# Tuning a minibinder against poly [ADP-ribose] polymerase

The surface this binder covers runs from a short helix near the start of the target's sequence, across neighboring strands, to a patch of aromatic and aliphatic side chains edged with charges. The target is a poly [ADP-ribose] polymerase from a bony vertebrate, possibly a single domain of it, and the binder is a 67-residue helical miniprotein.

Target: VFGFGQDVQICRYHQIYVMYHGTTVAAAIQIIMNGFSQSKDGMLGRGVYVSRNQDKAARYPLGDQSDQVILKLRVNVGKVKKIDRQYNLMQKTWHDHGYDTAWVPAYCGMVKSGLEEDCVWDPKRIKVVGIVQAPPGYLPQLQQLVARYKK

Starting binder: DDDDEIYEAQERIARALRRGLGRRYSKARLREILEYLENEIAYNAGTAFARTLRRFYRAYLRRLRAQ

The two are predicted to dock like this:
């Protein structure tokens, strides 16, 4: 992180947040075992899309939600760039400018739902720590998988 | 647990900010610290941690204005 020298410690200790990610059973198994992969694109560009708001996570996967899993995450967000309007010059380039996470605040006019969202560049900042929602019969299996791969 | 790690991260940030009040900074560095605080306060809006950060913001702003 250029520009902060030895004093950068103030700006390097970013908070840990509980966040959520909605997905399918198959994808949840892959994420628990292997970690997240970056989406190639999206409103905030490349990264992993997560939210502190469970209602936002519950909207995913889009379409059929009969096998929905909502993962509980612990995320070290790093340096956050607020993106609160369309056409922000950093909307998809925030990482190139030294930010680790982009954040769309609730009710800022960028998303129809009004629900906040984050895009985290480096999947290694994200730990899966639990399961909030799973289809009937999958919850114990997924919880055991999380316990096995939680490090 | 989750709460312990969150508390530790908050304590780390507060400790760094407190130590910074005892250091000399250029105007440019103070502006960087204030920008960091503005972002963190916004991201933590409505929480006790944001209130703590606002107290630091006011202290660093006084430092900038005194130069």
């Amino acid at each position: 992180v250029f520009g902060f020298g030895q004093d950068v410690q103030i700006c390097r200790y970013h908070q840990i947040y509980v966040m959520y990610h909605g997905t399918t059973v198959a994808a949840a198994i892959q994420i628990i075992m292997n970690g997240f992969s970056q989406s190639k694109d999206g409103m905030l560009g490349r990264g992993v899309y997560v939210s502190r708001n469970q209602d936002k996570a519950a909207r995913y996967p889009l379409g059929d939600q009969s096998d929905q899993v909502i993962l509980k995450l612990r995320v070290n967000v790093g340096k956050v760039k607020k993106i609160d309007r369309q056409y922000n010059l950093m909307q998809k380039t925030w990482h190139d400018h030294g930010y680790d996470t982009a954040w769309v605040p609730a009710y800022c006019g960028m998303v129809k739902s009004g629900l906040e969202e984050d895009c985290v560049w480096d999947p290694k900042r994200i730990k899966v720590v639990g399961i909030v929602q799973a289809p009937p019969g999958y919850l114990p299996q997924l919880q055991q998988l999380v316990a096995r791969y939680k490090k | 647990d989750d709460d312990d790690e969150i508390y530790e991260a908050q304590e780390r940030i507060a400790r760094a900010l407190r130590r910074g009040l005892g250091r000399r900074y250029s105007k440019a560095r103070l502006r960087e610290i204030l920008e960091y605080l503005e972002n963190e306060i916004a991201y933590n809006a409505g929480t006790a941690f944001a209130r703590t950060l606002r107290r630091f913001y006011r202290a660093y702003l006084r430092r900038l204005r005194a130069q």

At the outset, the binder's first helix lies against target Y13, Q15, I16 and R74, while its second reaches from target I10 to Y17 and W103. Every structure and outcome here comes from prediction, with no affinity measured. Changes always name binder residues, and each trial is compared with the best design so far, the incumbent.

## Trial 1

E5D + Y36F + Y43F is predicted to impair binding. The changes shorten the acid paired with target R74 and remove two hydroxyls, from tyrosines that hydrogen-bond to target D118 and the Y13 backbone. No reliable pose emerges, so which loss matters is unclear.

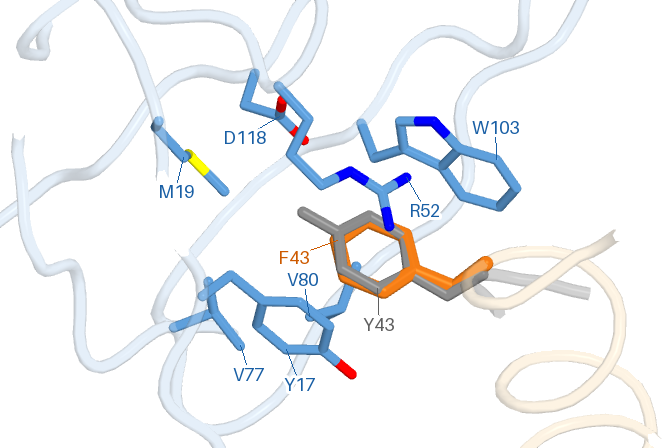
Y43F beside target Y17, R52, W103 and D118, with the old side chain gray, the new one orange and target residues blue. Only one of the repeated predictions is pictured each time, with dashes for its possible hydrogen bonds; the description keeps to bonds found in a majority of the models.

## Trial 2

With R19F + E32S + Y43L, computed binding goes down. Binder R19 and E32 have no stable contacts to lose, whereas Y43 nestles among target Y17, R52, V77, V80 and W103. Leucine cannot hydrogen-bond to target D118, a plausible cost, though the variant's placement is uncertain.

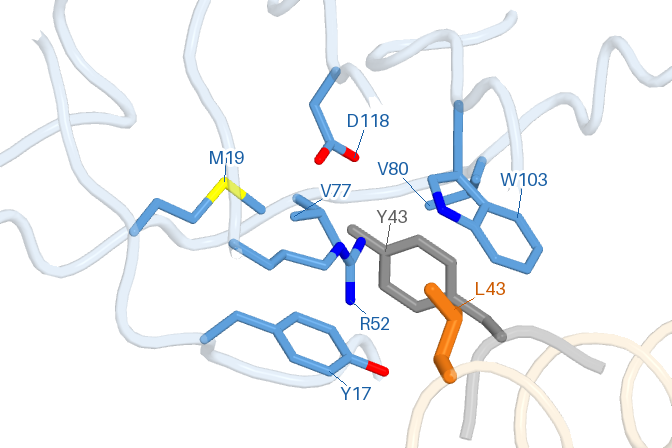
Y43L with target Y17, R52, W103 and D118.

## Trial 3

I6R + F49M is predicted to impair binding. Binder I6 rests on target I16, while F49 only grazes target Q15. A charge may suit that hydrophobic contact poorly, but there is no dependable pose to check.

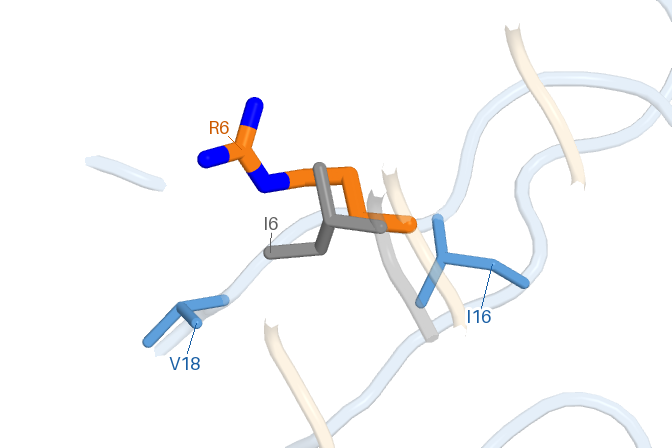
I6R with target I16 and V18.

## Trial 4

Computed binding falls sharply with R23N + E32R + Y43E. Binder R23 gives up the charge that pairs with target D7, and position 43 brings an acid toward target D118. Either could hurt, although the model cannot place this variant with confidence.

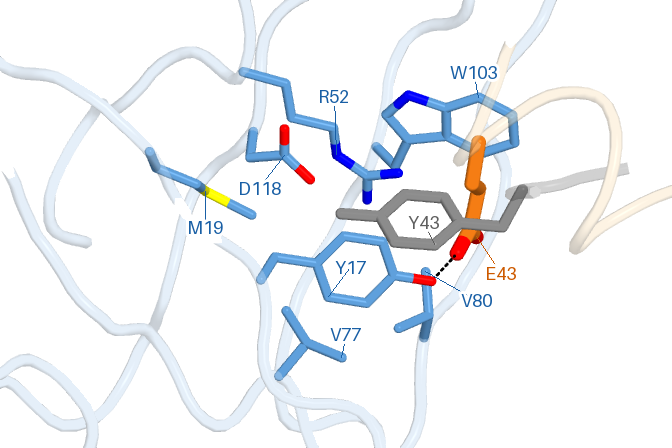
Y43E with target Y17, R52, W103 and D118.

## Trial 5

E5R + R29E + Y43K is predicted to improve binding, and becomes the incumbent. In a shifted pose, binder K43 retains contact with target Y17, R52 and W103 and replaces the hydrogen bond to D118 with a salt bridge. Lysine seems apt, offering a greasy stem and a charged tip.

Binder E29 now touches target F4. The gain comes despite binder R5 and K43 sitting near like charges, target R74 and R52 respectively, and no single change can claim it.

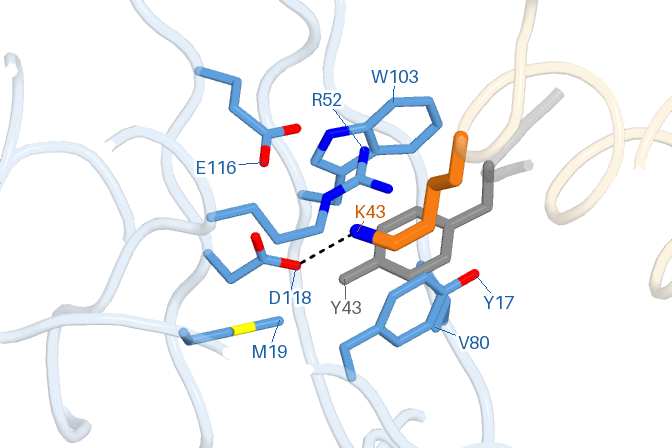
Y43K with target Y17, R52, W103, E116 and D118.

## Trial 6

R23N + I33V + F49L sends computed binding far down. Binder N23 holds target D7 by a hydrogen bond instead of a salt bridge, V33 settles against target V8, and L49 has no lasting contact. Losing the charge pair may contribute, but these modest differences hardly explain so large a drop.

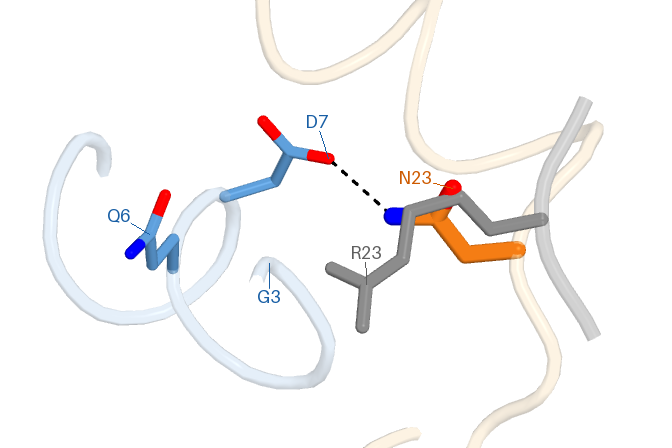
R23N with target G3, Q6 and D7.

## Trial 7

Computed binding goes up with R12E + I13L, making this the incumbent. Binder R12 only leaned on target H14, whereas E12 hydrogen-bonds to it and touches C11. Binder L13 keeps target C11 and Q15 but leaves H14. As the pose shifts, the backbone of binder A9 gains a hydrogen bond to target Q15, so the pair may seat the first helix better.

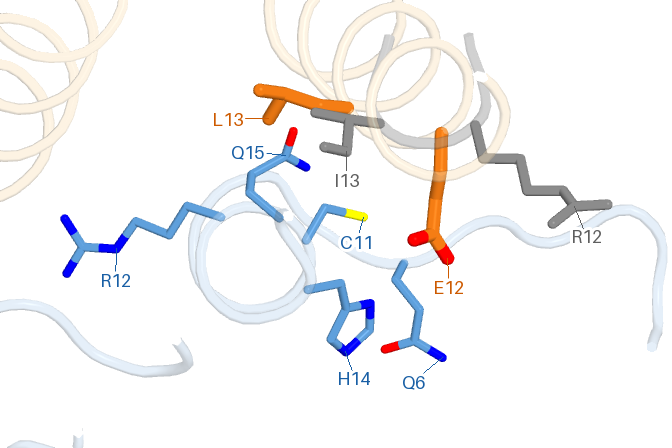
R12E + I13L with target C11, R12, H14 and Q15.

## Trial 8

Y36F + N39Y is predicted to impair binding. Binder Y39 trades asparagine's hydrogen bond to target K82 for one to D118 and spreads over V77, V80 and W103. However, binder F36 moves from target R12 to I10 and C11, and binder E12 loses its bond to target H14. The shift may cost more than the new ring earns.

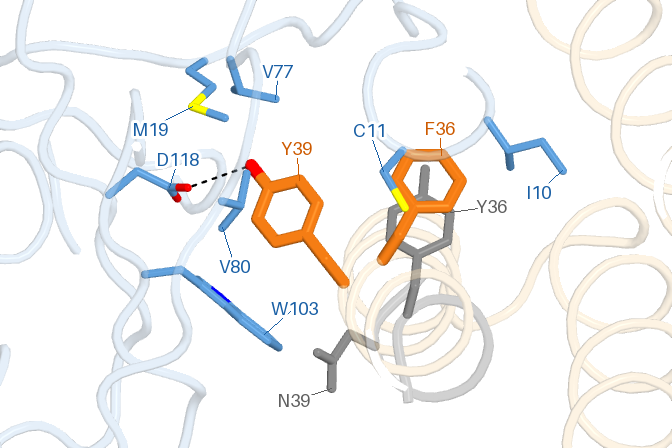
Y36F + N39Y with target I10, C11, V80, W103 and D118.

## Trial 9

R5E + Y36F + N39Y is predicted to improve binding, and all three changes carry forward. Only R5E separates this from trial 8, so restoring glutamate makes the difference in this setting. Binder E5 lies on target I16 and forms a salt bridge with R74, an attraction arginine cannot offer.

That anchor plausibly holds the pose. Binder Y39 again covers target V77, V80 and W103 and bonds to D118, while binder F36 sits against target R12 and Q15. Binder E38 also pairs with target K82.

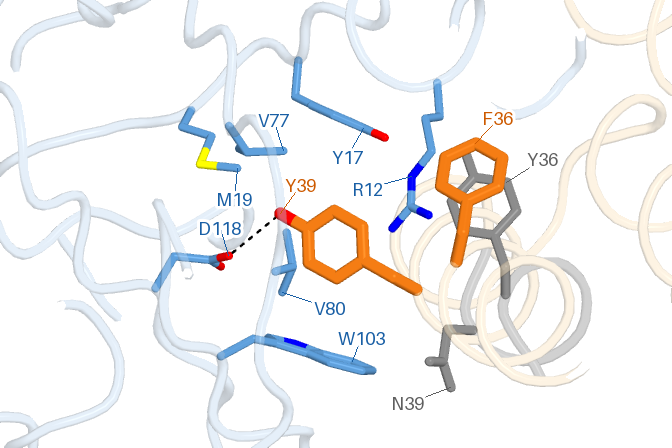
Y36F + N39Y with target R12, V77, V80, W103 and D118.

## Trial 10

With D2K + E5D + R23K, computed binding drops steeply. Binder D2 had engaged target R74 and K150, and R23 target D7, but neither lysine finds a steady partner. Binder D5 still pairs with target R74 yet leaves I16. Loosening both ends of the first helix probably explains the loss.

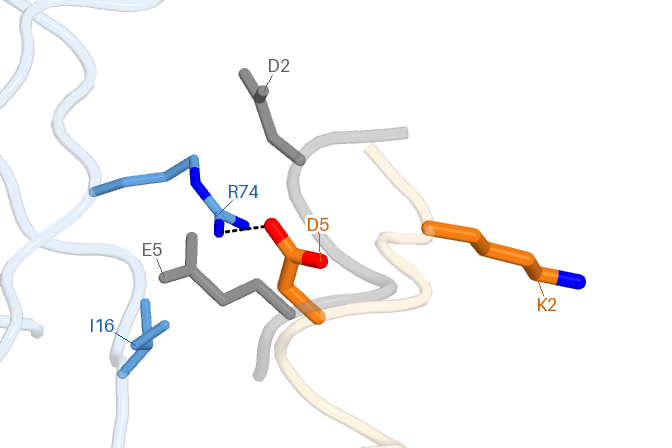
D2K + E5D with target I16 and R74, the old binder laid onto the new pose.

## Trial 11

R19T + K43E is predicted to impair binding severely. Binder T19 loses arginine's contact with target G5 and its hydrogen bond to the Q6 backbone. Binder E43 pairs with target R52 but forfeits salt bridges to E116 and D118. Those acids appear to favor a positive partner, though R19T may share the blame.

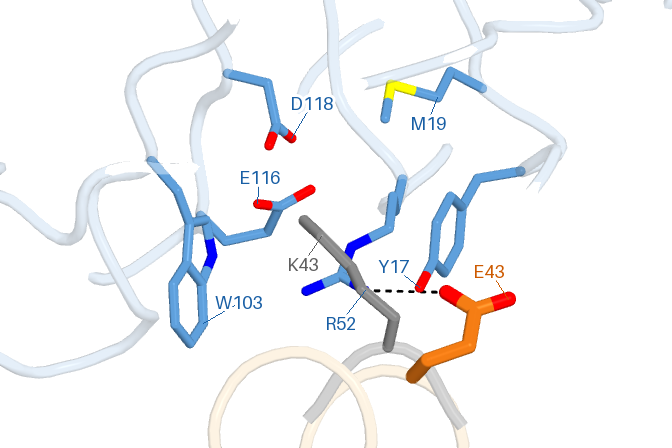
K43E with target Y17, R52, E116 and D118.

## Trial 12

A9T + E38L takes computed binding down a long way. Binder A9 fits closely against target H14 and Q15, where branched threonine may crowd, and leucine cannot keep binder E38's salt bridge to target K82. Without a trustworthy pose, both explanations are tentative.

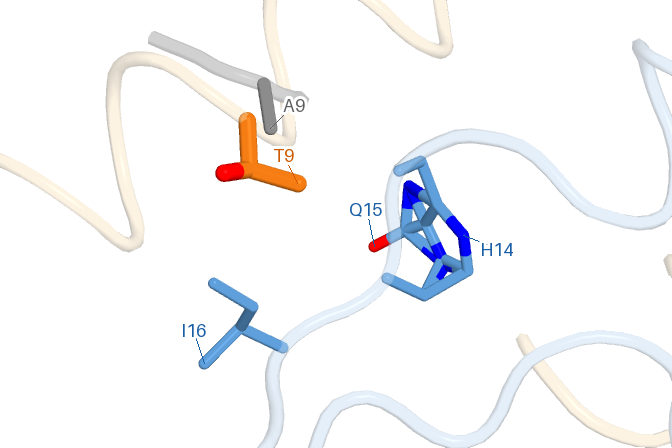
A9T with target H14, Q15 and I16.

## Trial 13

Computed binding goes down heavily with E29D + I33R + E40Q. Position 29 remains marginal, but binder R33 only brushes target V8, where isoleucine sat snugly. Binder Q40 keeps the hydrogen bond to target Y17 while losing the packing against Q15 and Y17. Putting a charge at hydrophobic position 33 may help drive the accompanying shift.

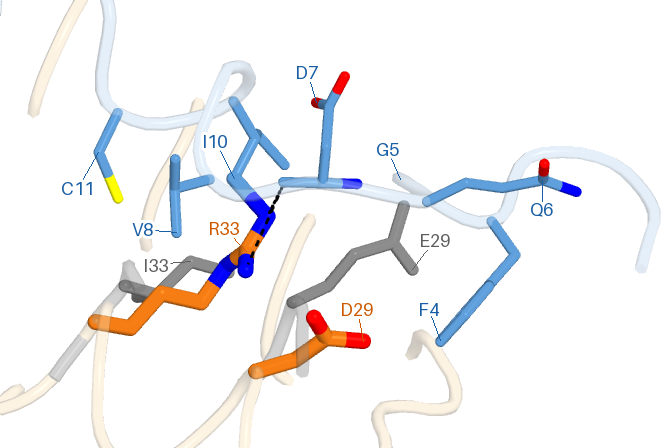
E29D + I33R with target F4, G5, D7, V8 and I10.

## Trial 14

I6Q + L13N + E40D is predicted to impair binding greatly. Binder Q6 leaves target I16 and R74 to hydrogen-bond with R52 and the V18 backbone, while binder N13 abandons target C11 and Q15 for H14. Binder D40 still bonds to target Y17 but packs less. The new polar contacts apparently cannot replace the lost hydrophobic fit.

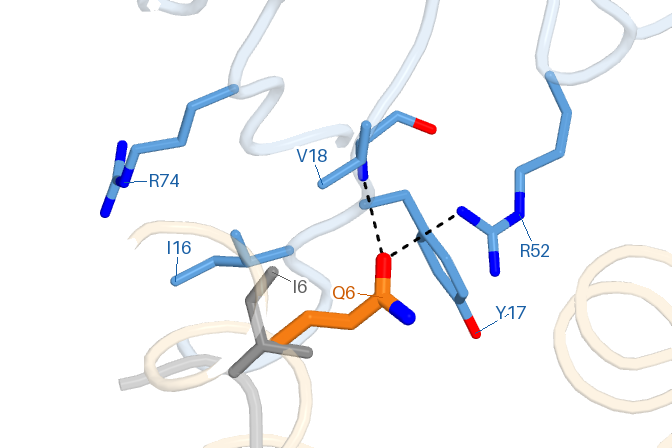
I6Q with target I16, V18, R52 and R74.

## Trial 15

With A9T + F36Y + A42H, computed binding falls substantially. Binder H42 stays on target W103 and adds a hydrogen bond to E116. But binder T9 slips from target H14 and Q15 to Y13, and binder Y36 moves to target I10 and C11. Phenylalanine made that move in trial 8, so the hydroxyl need not be responsible.

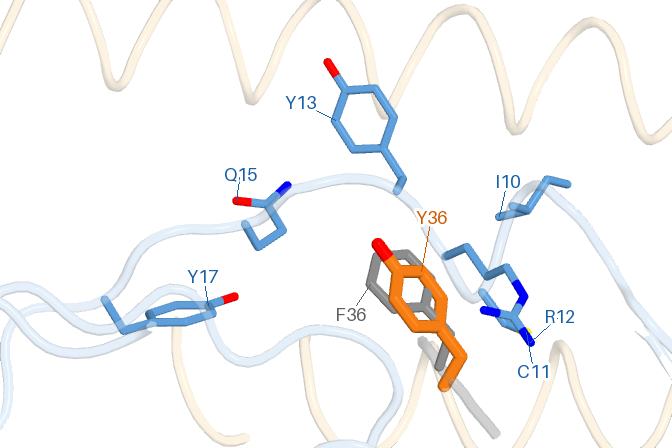
F36Y with target I10, C11, R12 and Q15.

## Trial 16

A9P + Q10L + Y39P is predicted to impair binding markedly. Binder Q10 scarcely meets the target, but the prolines land at contact positions in both helices, and one removes the ring covering target V77, V80 and W103. Helix distortion is plausible, though no convincing pose is found.

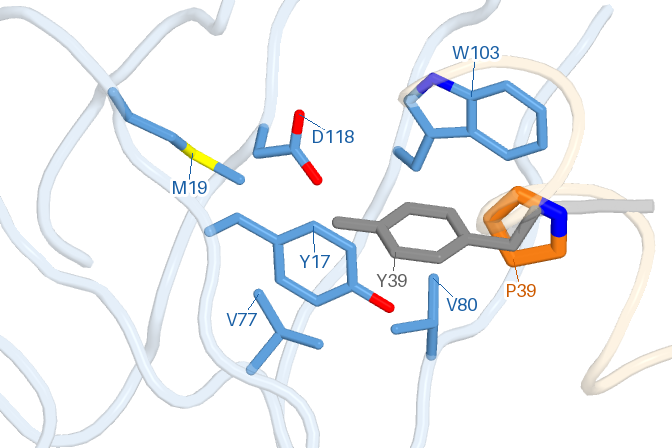
Y39P with target V77, V80, W103 and D118, the variant laid onto the incumbent's pose.

## What this target wants

The best design comes from trial 9 and carries R12E + I13L + R29E + Y36F + N39Y + Y43K, with position 5 back to glutamate. Its modelled interface is confident, and its predicted binding is far better than the start's.

Final binder: DDDDEIYEAQEELARALRRGLGRRYSKAELREILEFLEYEIAKNAGTAFARTLRRFYRAYLRRLRAQ

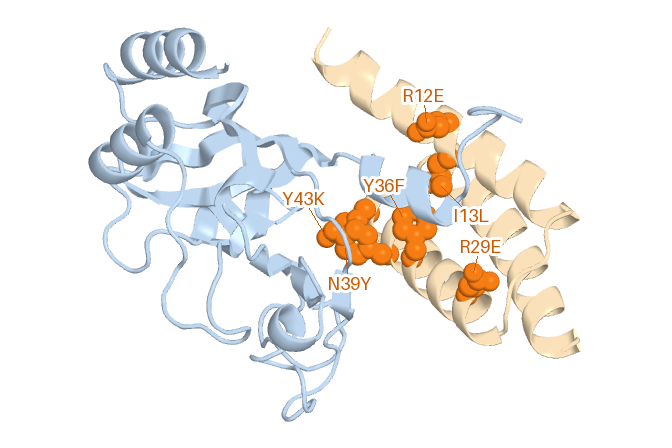
The final complex, with the target pale blue, the binder pale orange and side chains that differ from the start as orange spheres.

On the binder's first helix, the predictions favor acids at 2 and 5 facing target K150 and R74, the best-isolated evidence being for E5. They also favor hydrophobic residues at 6 and 13, a small alanine at 9, and glutamate at 12 for target H14. Arginines at binder 19 and 23 reach target Q6 and D7.

On the second helix, the favored set is isoleucine at 33 for target V8, an aromatic ring at 36, and glutamates at 38 and 40 for target K82 and Y17. Tyrosine at 39 covers the target's W103 patch, provided binder E5 accompanies it, and lysine at 43 meets target E116 and D118.

The predictions discourage acid at binder 43, polar replacements at 6, 13 and 33, threonine at 9, and prolines within the contact helices. Since these changes came in groups, each individual preference remains an inference.